Antibody Fv designs against the mannitol-specific phosphotransferase enzyme IIA component

Target sequence: MSNVLEPAQIRVGGIASSVEEAIAEAAGILVAAGAVTPEYQGYMLEREKSVSTYMGNLLAIPHGTNEGKDTILDSALSFVRYDAPIDWAGNEVRFVVGIAGKDGGHLEILSKIAIIFSDDDEVQKLLDAPDAEALYALLAEVNEA

Starting Fv, numbered sequentially along each chain: VH: QVQLQESGPGLVAPSQSLSITCTVSGFSLSKSYVNWVRQPPGKGLEWLGMIKSGGTTNYNSALKSRLSISKDNSKSQVFLKMNSLHTDDTARYYCARELLYLFDYWGQGTTVTVSS VL: DIVLTQSPASLSASVGETVTITCRASGNIGQFLAWYQQKQGKSPQLLVYYVDSLADGVPSRFSGSGSGTQYSLKINSLQPDDFGSYYCQHSSDSTTFGGGTKLEIK

Predicted starting complex, target first:
């Protein structure tokens, strides 16, 4: 299987200013990567409305409902950093990580993102990274087997 | 592969101290949190405390005065100490890795019996 | 401090039945609720995380749901391997578990 994150799936200056716009931005990246069909966005919005995907540490992890599983073509993630925080259910979010997990791959991908976001020093490096190449280098372990 | 393994004394007398070591492999303690959980015979799970990647600890408020958690990143070991043991402290003791509020890997646990 | 109230404490059911276990939180916990399965003599294992996501290898007959303070684990078409104990869990700076549900063969 190919990598779940490629540099084209990283955006340093996200343009969204709301939760719904940020989910649309994340879904658009996943569509462009060929990982999901356009319908996945609606399932991501539905899941966020059910219970917020805010994770703490400036992070949200929008993903689709189980009913949307057939819109996932390959496992992938998108990574968007926002210069201005998004108000995400009353919380500040600077990082939106869209997740598409095809059978058996979701928790392993999430655990590698979780390692990075469990470390305040690593989160600060993600905030300070000057470009997508620097972000990709900090995130490259998500592609390790 | 991620693994955790607890090692403890087995049998301890009341009023003494308990020391348990959690040895980990397949991940770095400098980038992960480790939690301690116990389970008395026939009963449910009770959280004891945790140590963060940077070394900060949080404890179950009911047990805090008797607990100490520490680690040695270079040895890949996390340590649980509990003072002033009672027979009610008889339990299986687990360590578990925490990532983003999930205990995704657990050790097999070690049984500690507190008895005269 | 969050308290999780899990019900029922025990449940008897036959293979092929559908059961639901509930977990009520004393305050809003959002998506920070997980379910663990513990088979007799074994360590707990992550079953469902962030309310409704299945851990790797967990059959689709398991499902989680809920929000705010009310959460459920549903097991459709029980199999012999599903009998054991189930715990809900909330984690933040501290962690709490529900009291557990022992699921027994009828």
């Amino acid at each position: 299987m190919s990598n779940v994150l490629e540099p084209a799936q990283i955006r340093v200056g996200g343009i969204a200013s709301s939760v719904e716009e940020a989910i649309a931005e994340a879904a658009g990246i996943l569509v462009a990567a060929g990982a999901v069909t356009p319908e996945y966005q609606g399932y991501m919005l539905e899941r966020e409305k059910s219970v917020s995907t805010y994770m703490g540490n400036l992070l949200a992890i929008p993903h689709g409902t189980n009913e949307g599983k057939d819109t996932i073509l390959d496992s992938a993630l998108s990574f968007v950093r926002y210069d201005a925080p998004i108000d995400w259910a009353g919380n500040e979010v600077r990082f939106v990580v869209g997740i598409a997990g095809k059978d058996g791959g979701h928790l392993e991908i999430l655990s590698k993102i979780a390692i990075i976001f469990s470390d305040d020093d690593e989160v600060q490096k993600l905030l300070d990274a000057p470009d997508a190449e620097a972000l990709y280098a900090l995130l490259a372990e998500v592609n390790e087997a | 592969q991620v693994q955790l393994q607890e090692s403890g004394p087995g049998l301890v007398a009341p009023s003494q101290s308990l020391s348990i070591t959690c040895t980990v492999s397949g991940f770095s303690l400098s980038k992960s949190y480790v939690n301690w959980v116990r389970q008395p015979p026939g009963k449910g799970l009770e959280w004891l405390g945790m140590i963060k990647s940077g070394g900060t600890t949080n404890y179950n408020s009911a047990l805090k005065s008797r607990l100490s958690i520490s680690k040695d990143n270079s040895k890949s070991q996390v340590f649980l100490k509990m003072n002033s043991l009672h027979t009610d402290d008889t339990a299986r003791y687990y360590c578990a890795r925490e990532l983003l509020y999930l205990f995704d890997y657990w050790g097999q646990g070690t049984t500690v019996t507190v008895s005269s | 401090d969050i308290v999780l109230t899990q019900s029922p404490a025990s449940l008897s059911a036959s293979v092929g039945e559908t059961v639901t276990i509930t977990c009520r939180a004393s305050g809003n916990i959002g998506q920070f609720l997980a379910w663990y399965q513990q088979k007799q003599g074994k360590s707990p294992q992550l079953l469902v995380y962030y309310v409704d996501s299945l851990a790797d290898g967990v059959p689709s007959r398991f499902s989680g749901s809920g929000s705010g303070t009310q959460y459920s684990l549903k097991i459709n078409s029980l199999q012999p391997d599903d009998f054991g104990s189930y715990y809900c869990q909330h984690s933040s700076d501290s962690t709490t578990f529900g009291g557990g549900t022992k699921l027994e063969i009828k």

All structures and binding effects here were predicted from modelled interfaces, and none was measured.

Design 1. With light-chain G30L, the starting Fv was predicted to bind less strongly. Gly30 in CDR-L1 had only grazed target Val51, and leucine added just a brush with target Tyr54. The larger side chain found no firm packing, though the contacts did not explain the loss. The starting Fv remained the template.

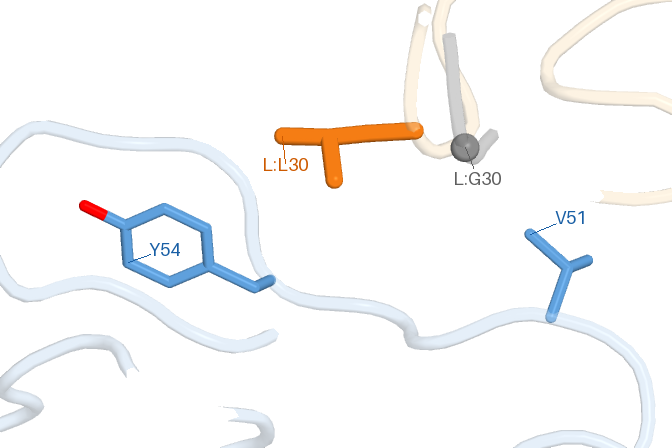
Light-chain G30L beside target Val51 and Tyr54, with the old side chain in gray, the new one in orange and target residues in blue. Dashes in these pictures mark polar contacts in a single prediction; the discussion ignores those that don't recur across predictions.

Design 2. Predicted binding by the variant with heavy-chain R97I and light-chain Y49L trailed the template's by a wide margin. Framework Tyr49 had packed against target Leu107 and Leu110, whereas leucine only skimmed Leu107. In CDR-H3, Ile97 lost arginine's faint contacts with target Ser111 and Ile115. Reduced hydrophobic cover was a plausible cause, but the edits were not separated. Neither was kept.

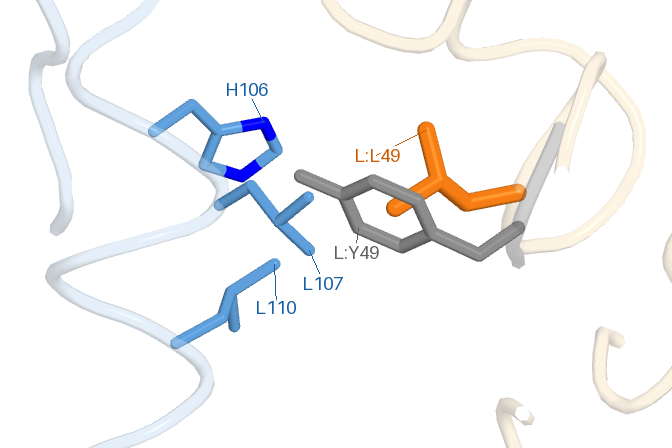
Light-chain Y49L with target His106, Leu107 and Leu110.

Design 3. When heavy-chain L99I was applied, predicted binding stayed about flat. Leu99 in CDR-H3 had rested on target Ser111, Ala114 and Ile115, and isoleucine held only Ser111. This helical surface seemed to tolerate either aliphatic shape. The template was unchanged.

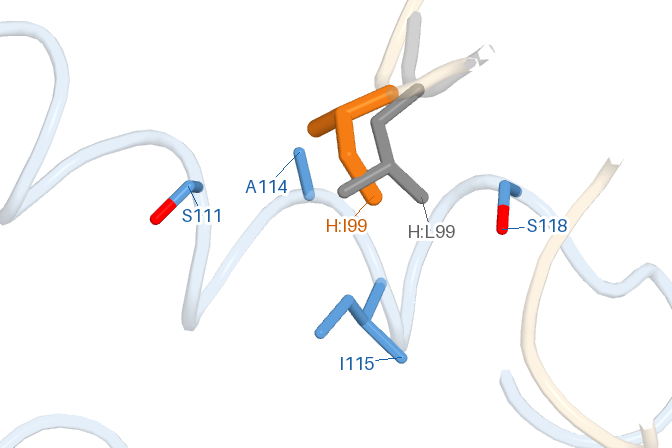
Heavy-chain L99I with target Ser111, Ala114, Ile115 and Ser118.

Design 4. For light-chain S53D, the computed call was better. Ser53 in CDR-L2 had hardly reached target His63. Aspartate packed against that histidine, hydrogen-bonded to it and formed a salt bridge with target Arg47, so one carboxylate served two polar partners. Nearby, light-chain Asp52 gained a hydrogen bond to target Ser50, while light-chain Gln31 lost its bond to Arg47. This design became the template.

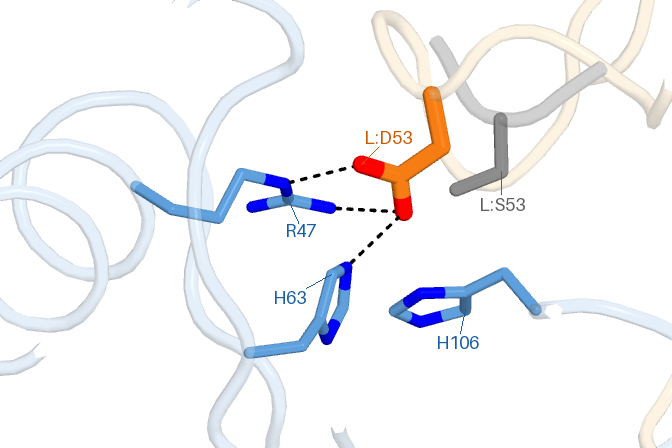
Light-chain S53D with target Arg47, His63 and His106.

Design 5. The predicted outcome of heavy-chain Y101Q with light-chain Y49L was a large loss. Gln101 gave up tyrosine's slight contact with target Met55, and Leu49 again failed to pack firmly on target Leu107. Heavy-chain Tyr33 also lost its hydrogen bond to the backbone of target Ser118. Two large losses involving Y49L suggested that the aromatic ring mattered, although that edit was never tested alone. Both edits were dropped.

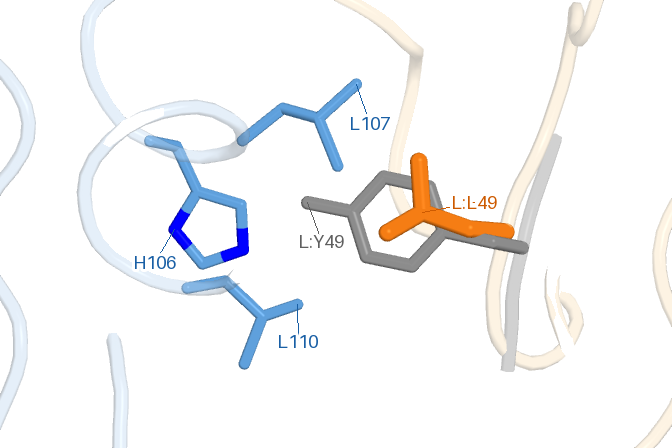
Light-chain Y49L with target His106, Leu107 and Leu110.

Design 6. Light-chain D56N yielded a looser binder in the model. Asp56 in CDR-L2 had packed on target Gly105 and Leu107 and hydrogen-bonded to the Leu107 backbone. Asparagine made only glancing contacts from target Gly104 to Glu108. A carboxylate is a stronger acceptor of backbone NH groups than a neutral amide, which may have explained the difference. Asp56 stayed.

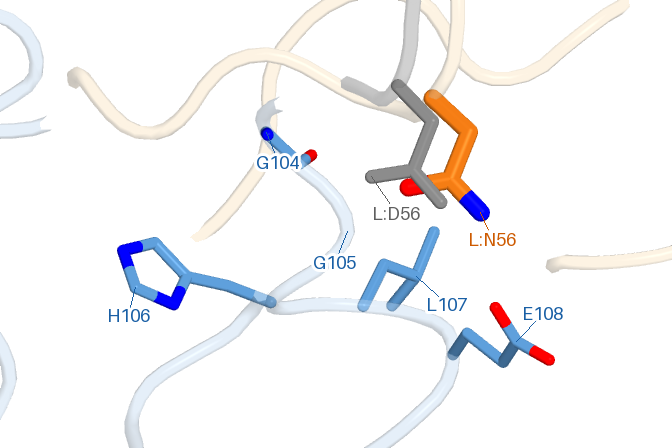
Light-chain D56N along target Gly104 to Glu108.

Design 7. With light-chain D56E, the Fv was expected to bind less strongly. Glutamate kept the charge but lost the packing and the backbone hydrogen bond, merely brushing target Asp103 and Gly104. Taken with design 6, this suggested that the site needed both aspartate's charge and its short reach. The template stood.

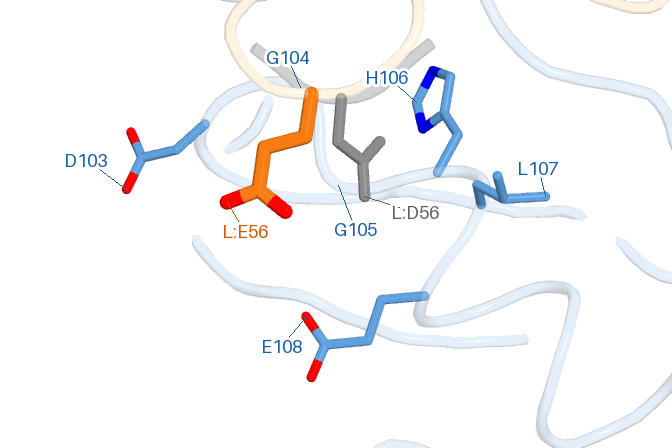
Light-chain D56E along target Asp103 to Glu108.

Design 8. Modelled binding by the variant with heavy-chain Y33W and light-chain D53N trailed that of the template. Trp33 in CDR-H1 still lay against target Ser118 but lacked tyrosine's hydrogen bond to its backbone. Asn53 kept the bond to target His63 but, being neutral, lost the salt bridge with Arg47. Either loss could have contributed, and the pair was not kept.

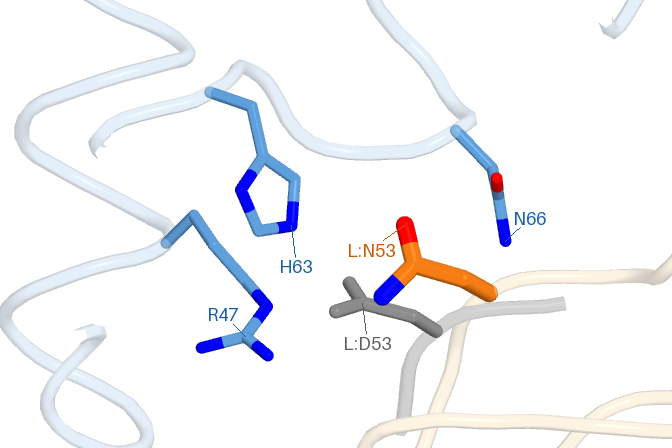
Light-chain D53N with target Arg47, His63 and Asn66.

Design 9. When heavy-chain S28I, G54K, T56E and L99I were applied together, predicted binding went up. Lys54 in CDR-H2 formed a salt bridge with target Asp121, where glycine had made no lasting contact. Positions 28 and 56 stayed clear of the target, and Ile99 packed on target Ser111 and Ala114 without leucine's hold on Ile115. Since L99I alone had changed little, the new charge pair was the likeliest explanation, though it was not isolated. All four edits entered the template.

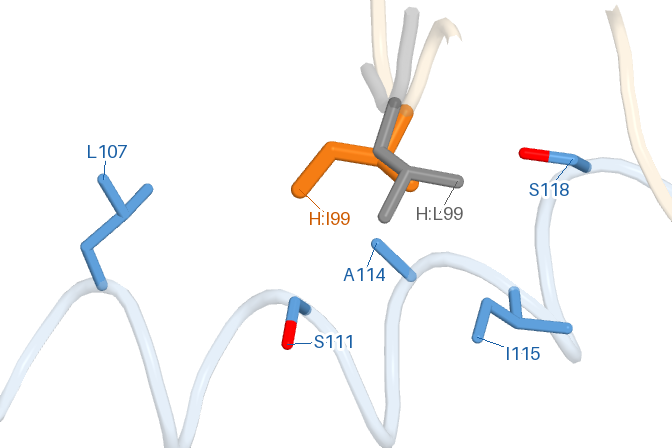
Heavy-chain L99I with target Leu107, Ser111, Ala114, Ile115 and Ser118.

Design 10. For heavy-chain Y101H with light-chain D53M, the computed call was worse. His101 grazed target Met55 much as tyrosine had. Met53 packed on target His63 and His106 but gave up the salt bridge to Arg47 and the hydrogen bond to His63. Nonpolar contact seemed a poor substitute at this polar site, although the histidine edit could also have contributed. Neither was retained.

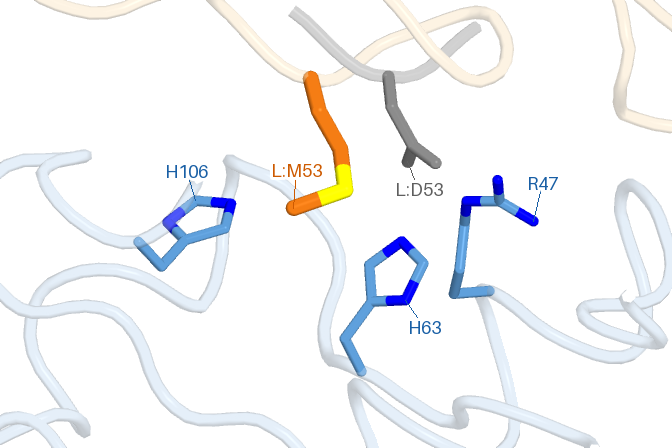
Light-chain D53M with target Arg47, His63 and His106.

Design 11. The predicted outcome of heavy-chain Y33F with light-chain F32S, D53E and D56E was a large loss. Phe33 lacked the hydroxyl for bonding to the target Ser118 backbone, and Ser32 lost the ring that had packed on target Met55. Glu53 held target His63 but missed the Arg47 salt bridge, suggesting that charge alone was insufficient there. Glu56 lost aspartate's bonds to the backbone of target Leu107 and Glu108. Only D56E was known to be unfavorable by itself. All four were discarded.

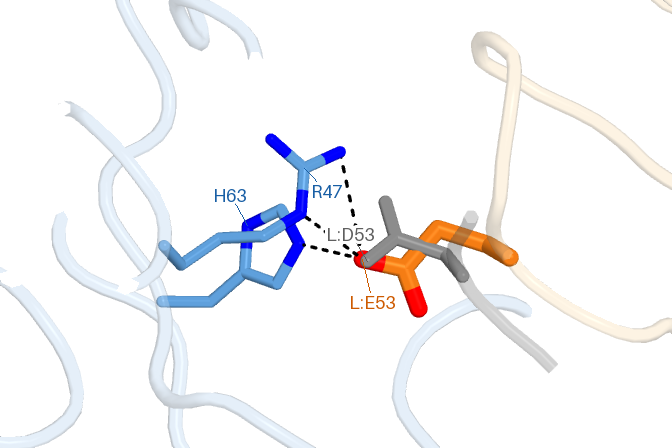
Light-chain D53E with target Arg47 and His63.

Design 12. Heavy-chain Y33W with heavy-chain S53N yielded a tighter binder in the model. Asn53 in CDR-H2 hydrogen-bonded to target Asp119, its amide reaching a partner that serine had not. Trp33 packed on target Ser118, again without the backbone bond. That bond was therefore dispensable in this pairing, which made light-chain D53N the likelier cause of the loss in design 8. Both edits were carried into the template, with their separate contributions unknown.

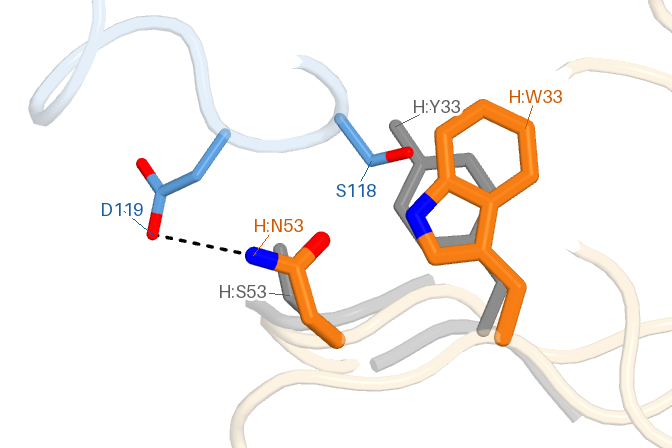
Heavy-chain Y33W and S53N with target Ser118 and Asp119.

Design 13. With heavy-chain L102T, the Fv was predicted to bind far less strongly. Leu102 in CDR-H3 had packed on target Leu107, and the shorter, more polar threonine made no stable contact. Light-chain Asp56 also lost its packing on Leu107 and its bonds to the backbone of target Leu107 and Glu108. The leucine pair apparently helped hold that neighboring polar contact in place. Leu102 stayed.

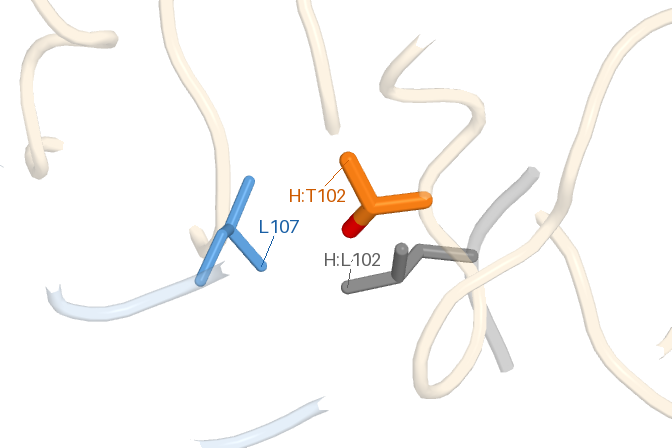
Heavy-chain L102T with target Leu107.

Design 14. Computed binding by the variant with heavy-chain R97M and D104A fell short of the template's. Arg97 had lightly touched target Ser111 and Ile115, and Asp104 had brushed Leu107 and Ser111. Only a faint contact between Ala104 and target Leu107 remained, and light-chain Asp56 lost its bond to the target Glu108 backbone. These small changes did not clearly explain the result. Arginine and aspartate often pair at the base of CDR-H3, so loop support may have suffered. Both edits were dropped.

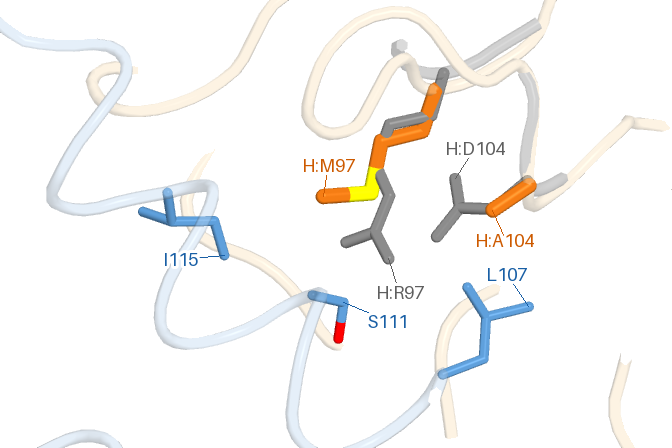
Heavy-chain R97M and D104A with target Leu107, Ser111 and Ile115.

Design 15. When heavy-chain K54E and light-chain Q31T, Y50S and D52T were applied, predicted binding went down sharply. Lys54 had bridged to target Asp119 and Asp121, whereas glutamate set a like charge beside Asp119. Ser50 lost tyrosine's packing on target Met55, Ile61 and Leu110, along with a backbone hydrogen bond to Arg47. Thr52 traded the Arg47 salt bridge and a bond to target Ser50 for packing on target Val51. Thr31 kept the bond to the target Tyr54 backbone and added some packing. With several anchors removed at once, no single edit could be blamed. The template was retained.

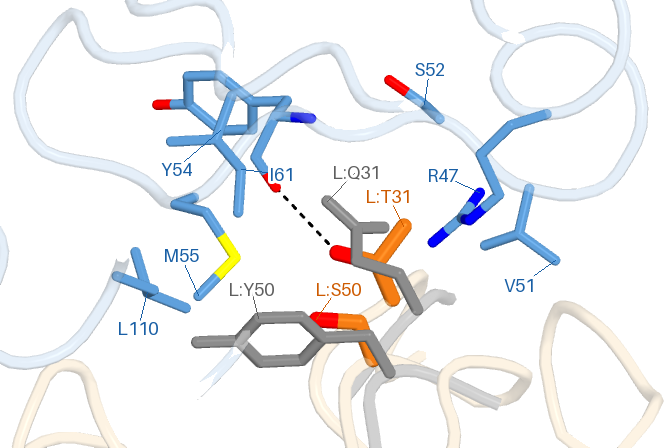
Light-chain Y50S and Q31T with target Arg47, Val51, Ser52, Tyr54, Met55, Ile61 and Leu110.

Design 16. For heavy-chain K31N with light-chain A55I, the computed call was much worse. Lys31 in CDR-H1 had formed a salt bridge with target Glu141, while asparagine only grazed Ile115. Ile55 skimmed target Leu107 just as alanine had. Heavy-chain Asn53 and Lys54 also lost their links to target Asp119 and Asp121, respectively. Weaker charge pairing was a plausible cause, though the bulk of Ile55 might have shifted the pose. Neither edit was kept.

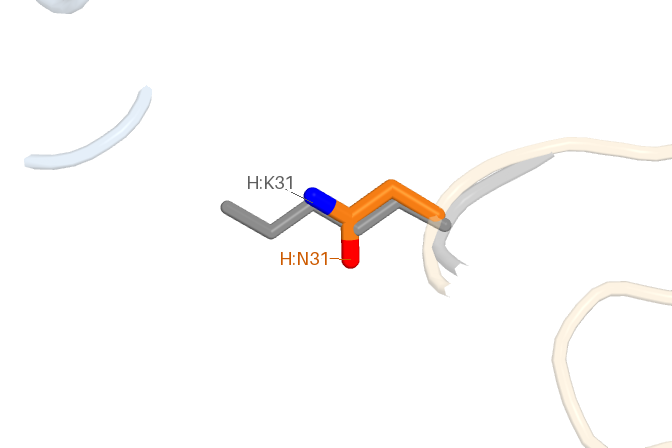
Heavy-chain K31N, with the old binder overlaid on the new pose and no target residue near enough to be drawn.

Design 12 was the best overall, with a confidently modelled interface and predicted binding far better than that of the starting Fv. It carried light-chain S53D and heavy-chain S28I, Y33W, S53N, G54K, T56E and L99I.

Final sequence: VH: QVQLQESGPGLVAPSQSLSITCTVSGFILSKSWVNWVRQPPGKGLEWLGMIKNKGETNYNSALKSRLSISKDNSKSQVFLKMNSLHTDDTARYYCAREILYLFDYWGQGTTVTVSS VL: DIVLTQSPASLSASVGETVTITCRASGNIGQFLAWYQQKQGKSPQLLVYYVDDLADGVPSRFSGSGSGTQYSLKINSLQPDDFGSYYCQHSSDSTTFGGGTKLEIK

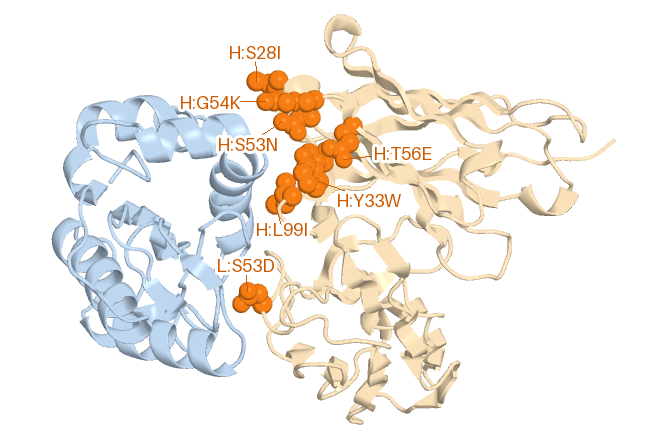
The whole final complex, with the target in pale blue, the binder in pale orange and side chains that differ from the start as orange spheres.

The predictions favored a hydrophobic center flanked by well-placed charges. In the center, heavy-chain Leu102 and light-chain Tyr49 covered target Leu107. Light-chain Tyr50 spanned target Met55, Ile61 and Leu110, with light-chain Phe32 and heavy-chain Leu100 also on Met55. Heavy-chain position 99 accepted leucine or isoleucine against the target helix at Ser111 and Ala114.

On the light-chain side, the models preferred aspartates: Asp52 and Asp53 for target Arg47, with Asp53 also holding His63, and Asp56 for the backbone of target Leu107 and Glu108. On the heavy-chain side, they favored lysines at 31 and 54 and a hydrogen-bond donor at 53, facing target Glu141, Asp119 and Asp121, with an aromatic residue at 33 on target Ser118.

The predictions argued against shrinking the central hydrophobic residues, neutralizing or lengthening light-chain Asp53 and Asp56, removing positive charge opposite the target's acidic residues, putting leucine at light-chain position 30, and replacing heavy-chain Arg97 and Asp104 together. The evidence was most direct for light-chain Asp53, Asp56 and Gly30 and heavy-chain Leu102 and position 99, each tested by a single edit. The other preferences were inferred from combined edits and modelled contacts.